Nanobody design against a PqqD family protein from Runella

The target, a PqqD family protein from Runella or possibly one domain of it: MDISPTQKFKLSSNQVSSSLDNETIILNHDAGVYYGLDEVGTLVWEQLQQNPATVEELTKVIVEEFDIDESTCENDIKALLKELMDEKLVEPVY

The starting nanobody, numbered sequentially along its chain: QVQLVESGGGLVQAGGSLRLSCAASGRTSSIYSMGWFRQAQGKEREFVATIASTKRLRYYTNSVKGRFTISRDDATNTVYLQMNSLKPEDTAIYYCAASESEDTDGIGDDTLYDYWGQGTQVTVSS

Co-folded model of the target and the binder:
């Protein structure tokens, strides 16, 4: 599914997370699986903890911190958000 | 076709550590996820951990929480499983698995995975 440029995303409320050494561990209350996020994924997660954000807003934050090509970063963030939505860790804001 | 070769198994005392490696060769550009399953004697094969091609999100079964870490080296198409604080119940044959599916639905289900290694034995003595 294509993501609209104006679509904001937020963290779902049914999860807990803990960050250490620029990595994040996430427990979904209902899942028999734990999730780990790398440094880039952690920064995305931390931005969403502060405020809902669009892909463009997240991309700007990531490219400032990491040496990643902007269009590659945008695609990576879209793929990550899709993965997080599939696991019900992130939701679109309507 | 993709071939998966595991290494790093062995005998270790409880509380010890092992690092498993799985090298993928062949048409590896079609692989989206690589991970590990294990099968103890007399039990069904169970999911352990998987890492997707994005490397941003990693998946672990609850029983290995905080003890196992999965990682991937894209340059060599190799996946690692760092196993710390090993327990006798971790004793099993560990299988590397790879999936061509972009969809992570059923990531813990062995039917998602298209390719399997021969397995490497991990034995944890008490």
């Amino acid at each position: 599914m294509d993501i609209s440029p104006t679509q904001k995303f937020k963290l779902s409320s049914n999860q807990v997370s803990s960050s250490l050494d620029n990595e994040t561990i996430i427990l979904n209350h209902d899942a028999g699986v734990y999730y780990g996020l790398d440094e880039v994924g952690t920064l995305v997660w931390e931005q969403l903890q502060q405020n809902p954000a669009t892909v463009e807003e997240l991309t700007k934050v990531i490219v400032e911190e990491f040496d990643i090509d902007e269009s590659t970063c945008e695609n990576d963030i879209k793929a990550l958000l899709k993965e997080l939505m599939d696991e019900k860790l992130v939701e679109p804001v309507y | 076709q993709v071939q998966l070769v595991e290494s790093g198994g062995g005998l270790v005392q409880a509380g010890g550590s092992l690092r498993l490696s799985c090298a993928a060769s062949g048409r590896t550009s079609s692989i989206y996820s690589m991970g590990w399953f294990r099968q103890a004697q007399g039990k069904e094969r169970e999911f352990v951990a998987t890492i997707a091609s994005t490397k941003r999100l990693r998946y672990y079964t609850n029983s290995v929480k905080g003890r196992f870490t999965i990682s991937r080296d894209d340059a060599t198409n190799t996946v690692y499983l760092q196993m710390n604080s090993l327990k006798p119940e971790d004793t099993a044959i560990y299988y590397c698995a790879a999936s061509e599916s972009e969809d992570t639905d059923g990531i813990g289900d062995d039917t998602l995975y298209d390719y399997w290694g021969q397995g490497t034995q991990v034995t944890v003595s008490s």

All structures and binding outcomes here were predicted, and none was measured.

With p.Thr54Leu + p.Tyr59Phe, predicted binding came out weaker than for the starting design, which served as the reference. In the binder's CDR2, Thr54 had hydrogen-bonded to target Glu83, and Tyr59 had rested against target Tyr35 and Glu87. Both edits removed a hydroxyl beside an acidic residue, but the variant could not be placed reliably on the target, and neither edit could be blamed individually.

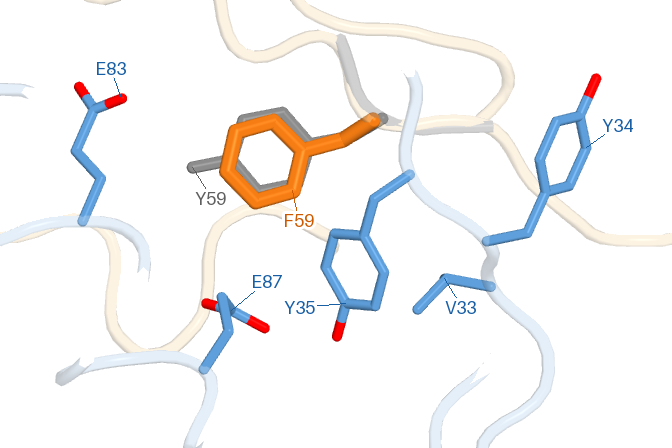
The p.Tyr59Phe edit near target Tyr35 and Glu87, with the old side chain gray, the new one orange and target residues blue. In every panel, a dashed line is a polar contact in that particular model; only those that persist from model to model count as bonds in the text.

Where p.Tyr59Phe was made alone, predicted affinity was preserved, and the reference stayed. Phenylalanine lay against target Tyr35 and Glu87 just as tyrosine had. The hydroxyl therefore seemed dispensable here, which pointed to p.Thr54Leu as the likelier cause of the earlier loss.

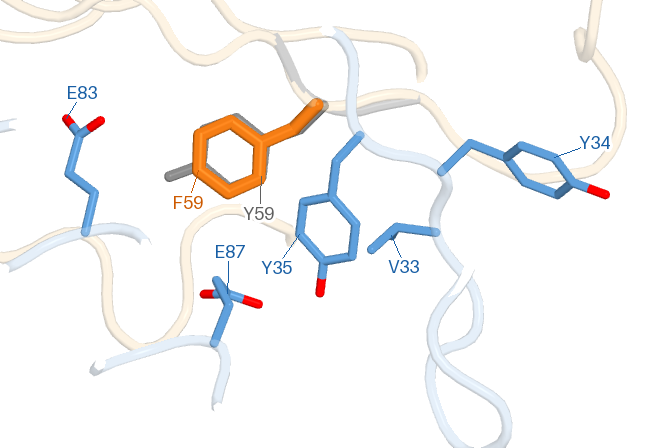
The p.Tyr59Phe edit with target Val33, Tyr35 and Glu87.

When the binder acquired p.Arg58Phe, the modelled complex was about as stable as the reference, and the edit was not kept. Binder Arg58 had touched target Gly36 and formed a backbone hydrogen bond with it, a bond that needs no particular side chain. Phenylalanine retained both contacts and also reached target Leu37 and Asp38, without evident benefit.

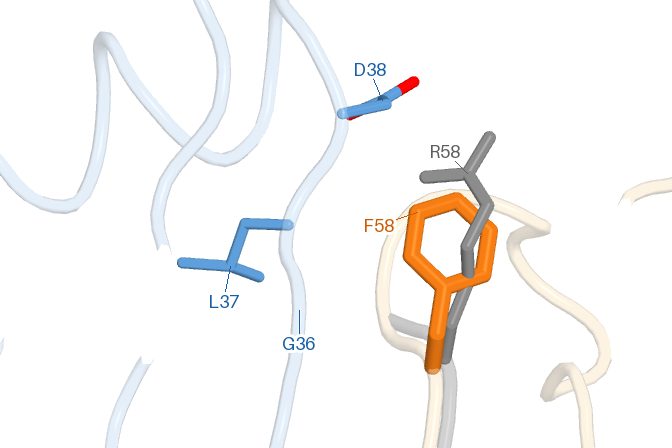
The p.Arg58Phe edit with target Gly36, Leu37 and Asp38.

The p.Ser53Trp variant's predicted affinity decreased relative to the reference. Neither serine nor tryptophan at this CDR2 position made lasting contact with the target, so the contacts offered no explanation. The bulky ring may have disturbed the loop itself.

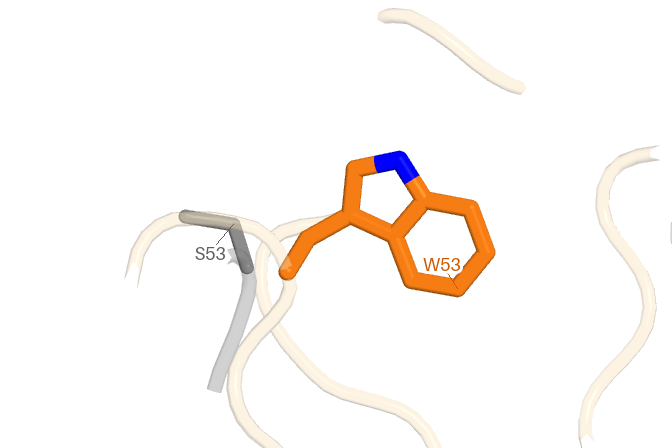
The p.Ser53Trp edit, with no target residue close enough to be drawn.

With p.Ser53Trp + p.Thr104Ile, computed binding was weaker than for the reference. Thr104, in the binder's CDR3, had only grazed target Asp86 and Glu87, and isoleucine offered those acids no hydrogen bond. No dependable binding arrangement emerged. Since tryptophan had already been unfavorable alone, the isoleucine's share remained unclear.

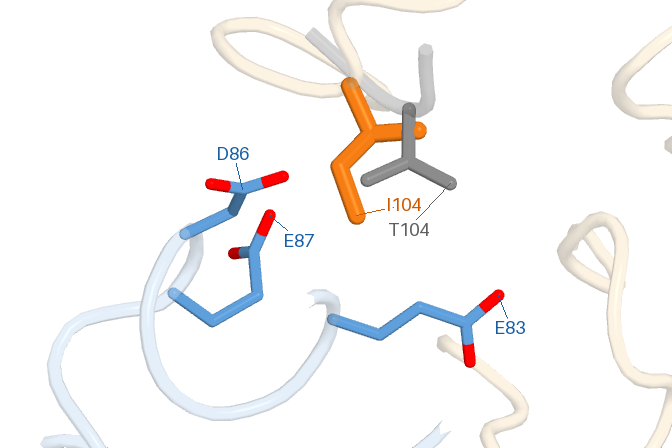
The p.Thr104Ile edit with target Glu83, Asp86 and Glu87.

Where p.Leu57Ala was made, predicted affinity fell sharply below the reference. Binder Leu57 had nestled among target Tyr35, Leu37, Glu83 and Leu84, bridging strand and helix. With alanine, the binder's placement became uncertain. A methyl group presumably could not fill this largely hydrophobic space, suggesting that the leucine was an anchor.

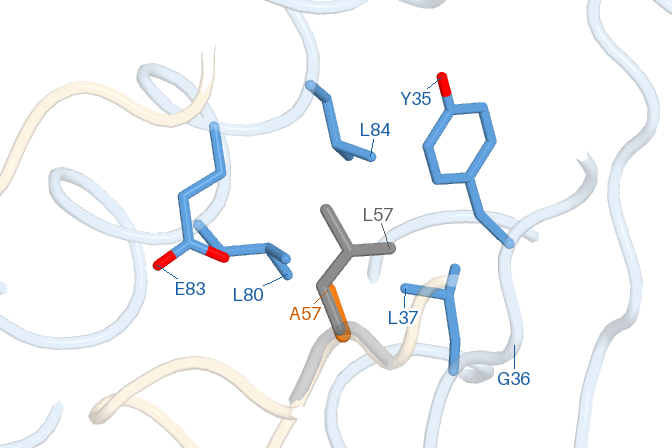
The p.Leu57Ala edit with target Tyr35, Leu37, Glu83 and Leu84.

Once the binder carried p.Thr54Asn + p.Arg56Lys, the complex was predicted to be less stable than the reference. Binder Asn54 kept the hydrogen bond to target Glu83 and added contact with Ala79. Binder Arg56 had formed salt bridges with target Asp38 and Asp76. Lysine kept the Asp76 bridge, the backbone bond to Asp38 and contact with Val40 and Leu80, but lost the bridge and packing with Asp38. Its smaller charged group may have spanned the site less well, though asparagine could also have contributed.

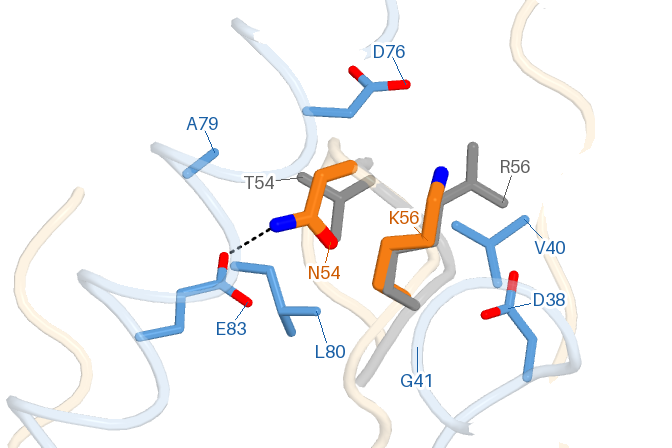
The p.Thr54Asn + p.Arg56Lys edits with target Asp38, Asp76, Ala79 and Glu83.

The p.Arg56Phe + p.Leu57Ile + p.Arg58Leu + p.Tyr59Arg variant's predicted affinity decreased greatly from the reference, and no trustworthy placement was found. This CDR2 stretch had run along target Tyr35 to Asp38. The edits removed the binder's salt bridges at 56, reshaped the anchor at 57, replaced a charge with a hydrophobic group at 58 and did the reverse at 59. Their effects could not be separated.

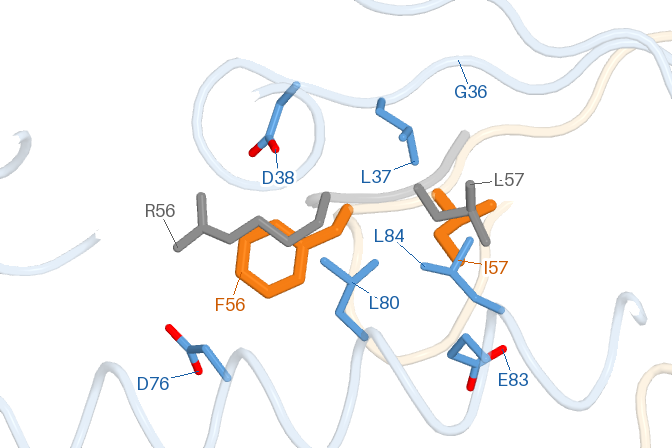
The p.Arg56Phe and p.Leu57Ile edits with target Leu37, Asp38, Asp76 and Leu84.

With p.Arg56His + p.Arg58Met, predicted binding came out stronger, and this variant became the reference. Binder His56 gave up both salt bridges but hydrogen-bonded to target Asp38 and still lay against Val40 and Leu80. Binder Met58 added contact with target Leu37, and both positions kept their backbone bonds. A compact polar ring and a flexible nonpolar chain apparently suited this mixed surface better than two arginines, though neither edit was tested alone.

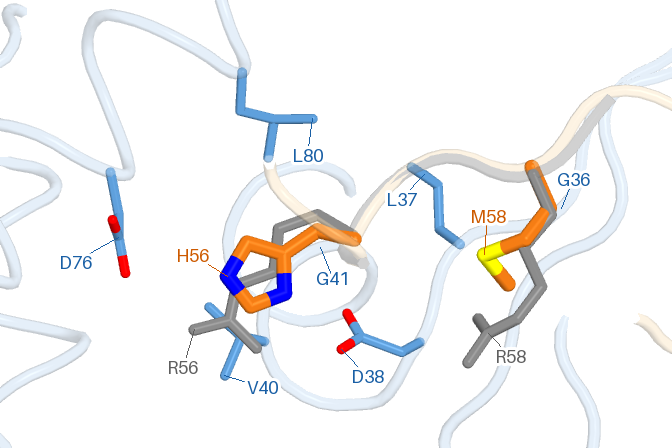
The p.Arg56His + p.Arg58Met edits with target Gly36, Leu37, Asp38, Val40 and Leu80.

Where p.Ala52Leu + p.Ser53Lys was introduced, predicted affinity climbed, and both edits entered the reference. Binder Ala52 had only brushed target Glu83, whereas the longer leucine settled against it. Lys53, like the serine before it, scarcely reached that residue. Elsewhere, binder Tyr59 gained contact with target Val33 and a hydrogen bond to Glu87, and binder Asp103 no longer sat near the like-charged target Asp86. Better packing and less repulsion were plausible reasons for the pair's gain.

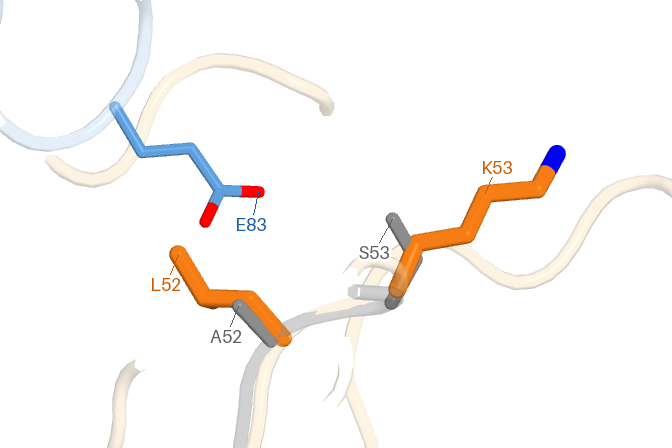
The p.Ala52Leu + p.Ser53Lys edits with target Glu83.

When the binder acquired p.His56Arg + p.Met58Arg, the modelled complex was far less stable than the reference. Binder Arg56 recovered its salt bridges to target Asp38 and Asp76. However, binder Arg58 kept only the backbone bond, losing methionine's packing against target Gly36, Leu37 and Asp38, while binder Tyr59 lost touch with target Val33. The restored charge pairs apparently could not compensate.

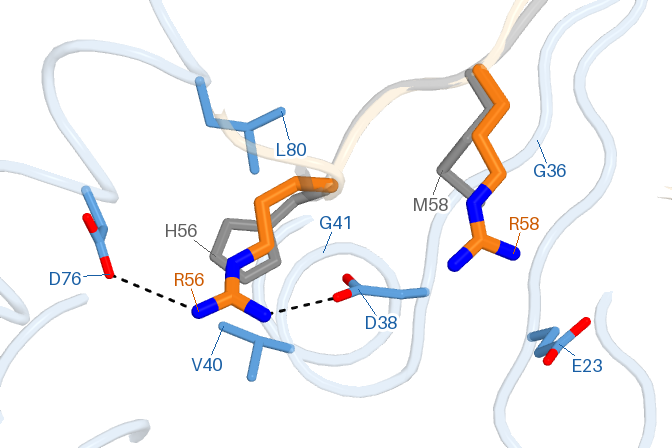
The p.His56Arg + p.Met58Arg edits with target Gly36, Asp38, Val40 and Asp76.

The p.Thr54Arg + p.His56Asp + p.Tyr59Asn + p.Thr104Lys variant's predicted affinity dropped far below the reference, with no reliable docking arrangement. All four original binder residues had made hydrogen bonds: Thr54 to target Glu83, His56 to Asp38, and Tyr59 and Thr104 to Glu87. Aspartate at 56 might have been repelled by target Asp38 and Asp76, and the long basic side chains might have fitted poorly, but no single cause was established.

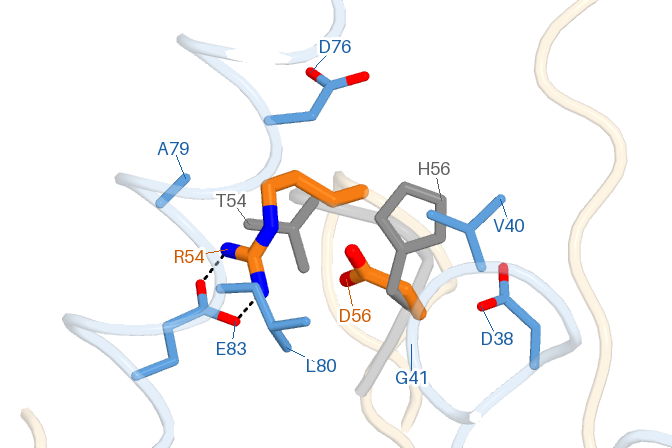
The p.Thr54Arg and p.His56Asp edits with target Asp38, Asp76, Ala79 and Glu83.

With p.His56Arg + p.Thr104Tyr, computed binding was weaker than for the reference. Binder Arg56 again formed both salt bridges. Binder Tyr104 spread over target Glu83, Asp86 and Glu87 but lost threonine's hydrogen bond to Glu87, while binder Thr54 gained a backbone hydrogen bond with target Glu83. Either edit could have been responsible, and broader contact did not bring a better prediction.

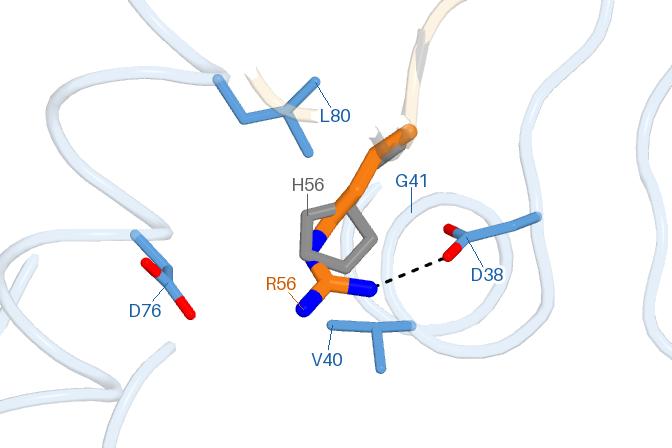
The p.His56Arg edit with target Asp38, Val40, Asp76 and Leu80.

Where p.Tyr59Met was made, predicted affinity climbed steeply, giving a new reference. Methionine kept tyrosine's contacts with target Val33 and Tyr35 but gave up those with Glu87, including the hydrogen bond. Binder Lys53 and Thr54 gained backbone hydrogen bonds with target Glu83, and Thr54 reached target Leu80, although binder Gly66 lost a bond to target Tyr34. The flexible side chain may have let CDR2 settle closer to the helix.

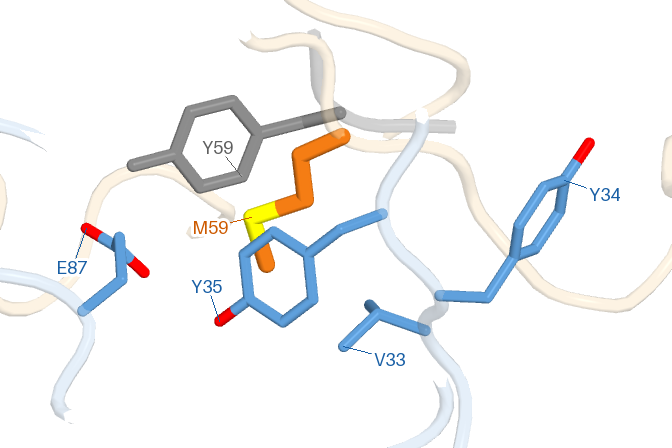
The p.Tyr59Met edit with target Val33, Tyr35 and Glu87.

Once the binder carried p.Thr54Ser + p.Met59Tyr, the complex was predicted to be about as stable as the reference, which was retained. Binder Ser54 kept both hydrogen bonds to target Glu83, though it no longer packed against it. Binder Tyr59 regained its bond to target Glu87 and lost contact with Val33. Target Asp76 traded a hydrogen bond from binder His56 for a salt bridge with binder Lys55. Serine may have offset the return of tyrosine, so methionine's advantage seemed to depend on its neighbors.

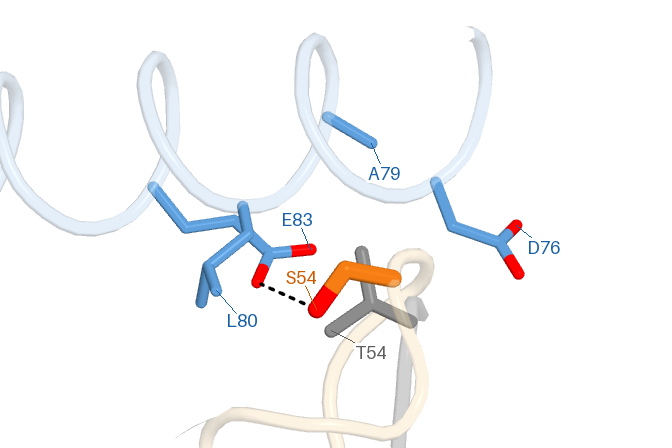
The p.Thr54Ser edit with target Ala79, Leu80 and Glu83.

The p.Leu52Ile + p.Lys55Gly + p.Gly108Thr + p.Leu112Glu variant's predicted affinity increased over the reference, and all four edits were kept. In CDR2, Ile52 lay against target Glu83 as leucine had, and Gly55, like lysine, hardly touched target Asp38. In CDR3, Thr108 newly grazed target Val33, while position 112 stayed clear of the target. Binder Met59 shifted from target Val33 to Glu87, binder Glu102 gained a backbone hydrogen bond with target Lys82, and binder Thr104 leaned against target Asp86. The gain may thus have been indirect, through loop adjustment.

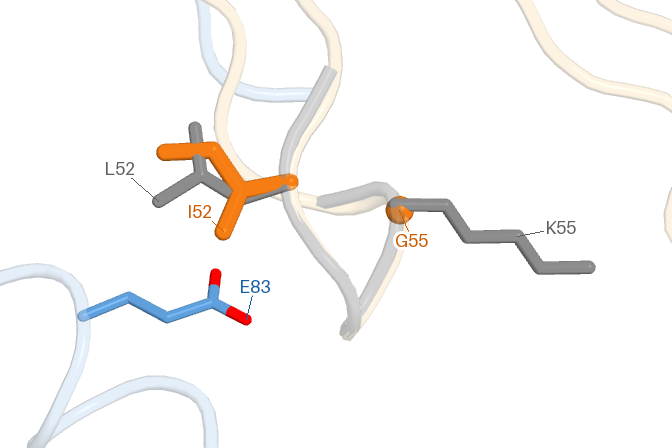
The p.Leu52Ile and p.Lys55Gly edits with target Glu83.

This variant was the best overall, with a confidently modelled interface and far stronger predicted binding than the start. It carried p.Ala52Ile + p.Ser53Lys + p.Lys55Gly + p.Arg56His + p.Arg58Met + p.Tyr59Met + p.Gly108Thr + p.Leu112Glu.

Its sequence was: QVQLVESGGGLVQAGGSLRLSCAASGRTSSIYSMGWFRQAQGKEREFVATIIKTGHLMMYTNSVKGRFTISRDDATNTVYLQMNSLKPEDTAIYYCAASESEDTDGITDDTEYDYWGQGTQVTVSS

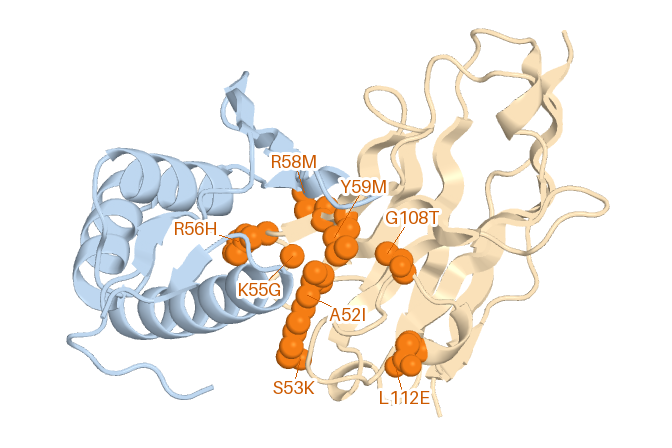
The final complex, with the target pale blue, the binder pale orange and side chains that differ from the start as orange spheres.

The predictions favored an interface carried by CDR2 and the adjoining framework, with backbone bonds from binder positions 56, 58, 60 and 62 to target Asp38, Gly36, Tyr34 and Gly32. Within the binder, they favored leucine at 57 to fill the hydrophobic space, histidine at 56 paired with methionine at 58, and methionine at 59 against target Tyr35, although tyrosine did as well there alongside Ser54. Target Glu83 was best met by a small hydroxyl side chain at binder position 54 and a branched aliphatic one at 52, while binder Thr104 supplied a hydrogen bond to target Glu87.

The predictions disfavored alanine at binder position 57, tryptophan at 53 and the return of arginine to both 56 and 58. Larger residues at 54 or 104 and aspartate at 56 also appeared only in poorer variants, though always with other edits. Acidic as this target surface was, the predictions favored close packing and well-placed hydrogen bonds over additional salt bridges.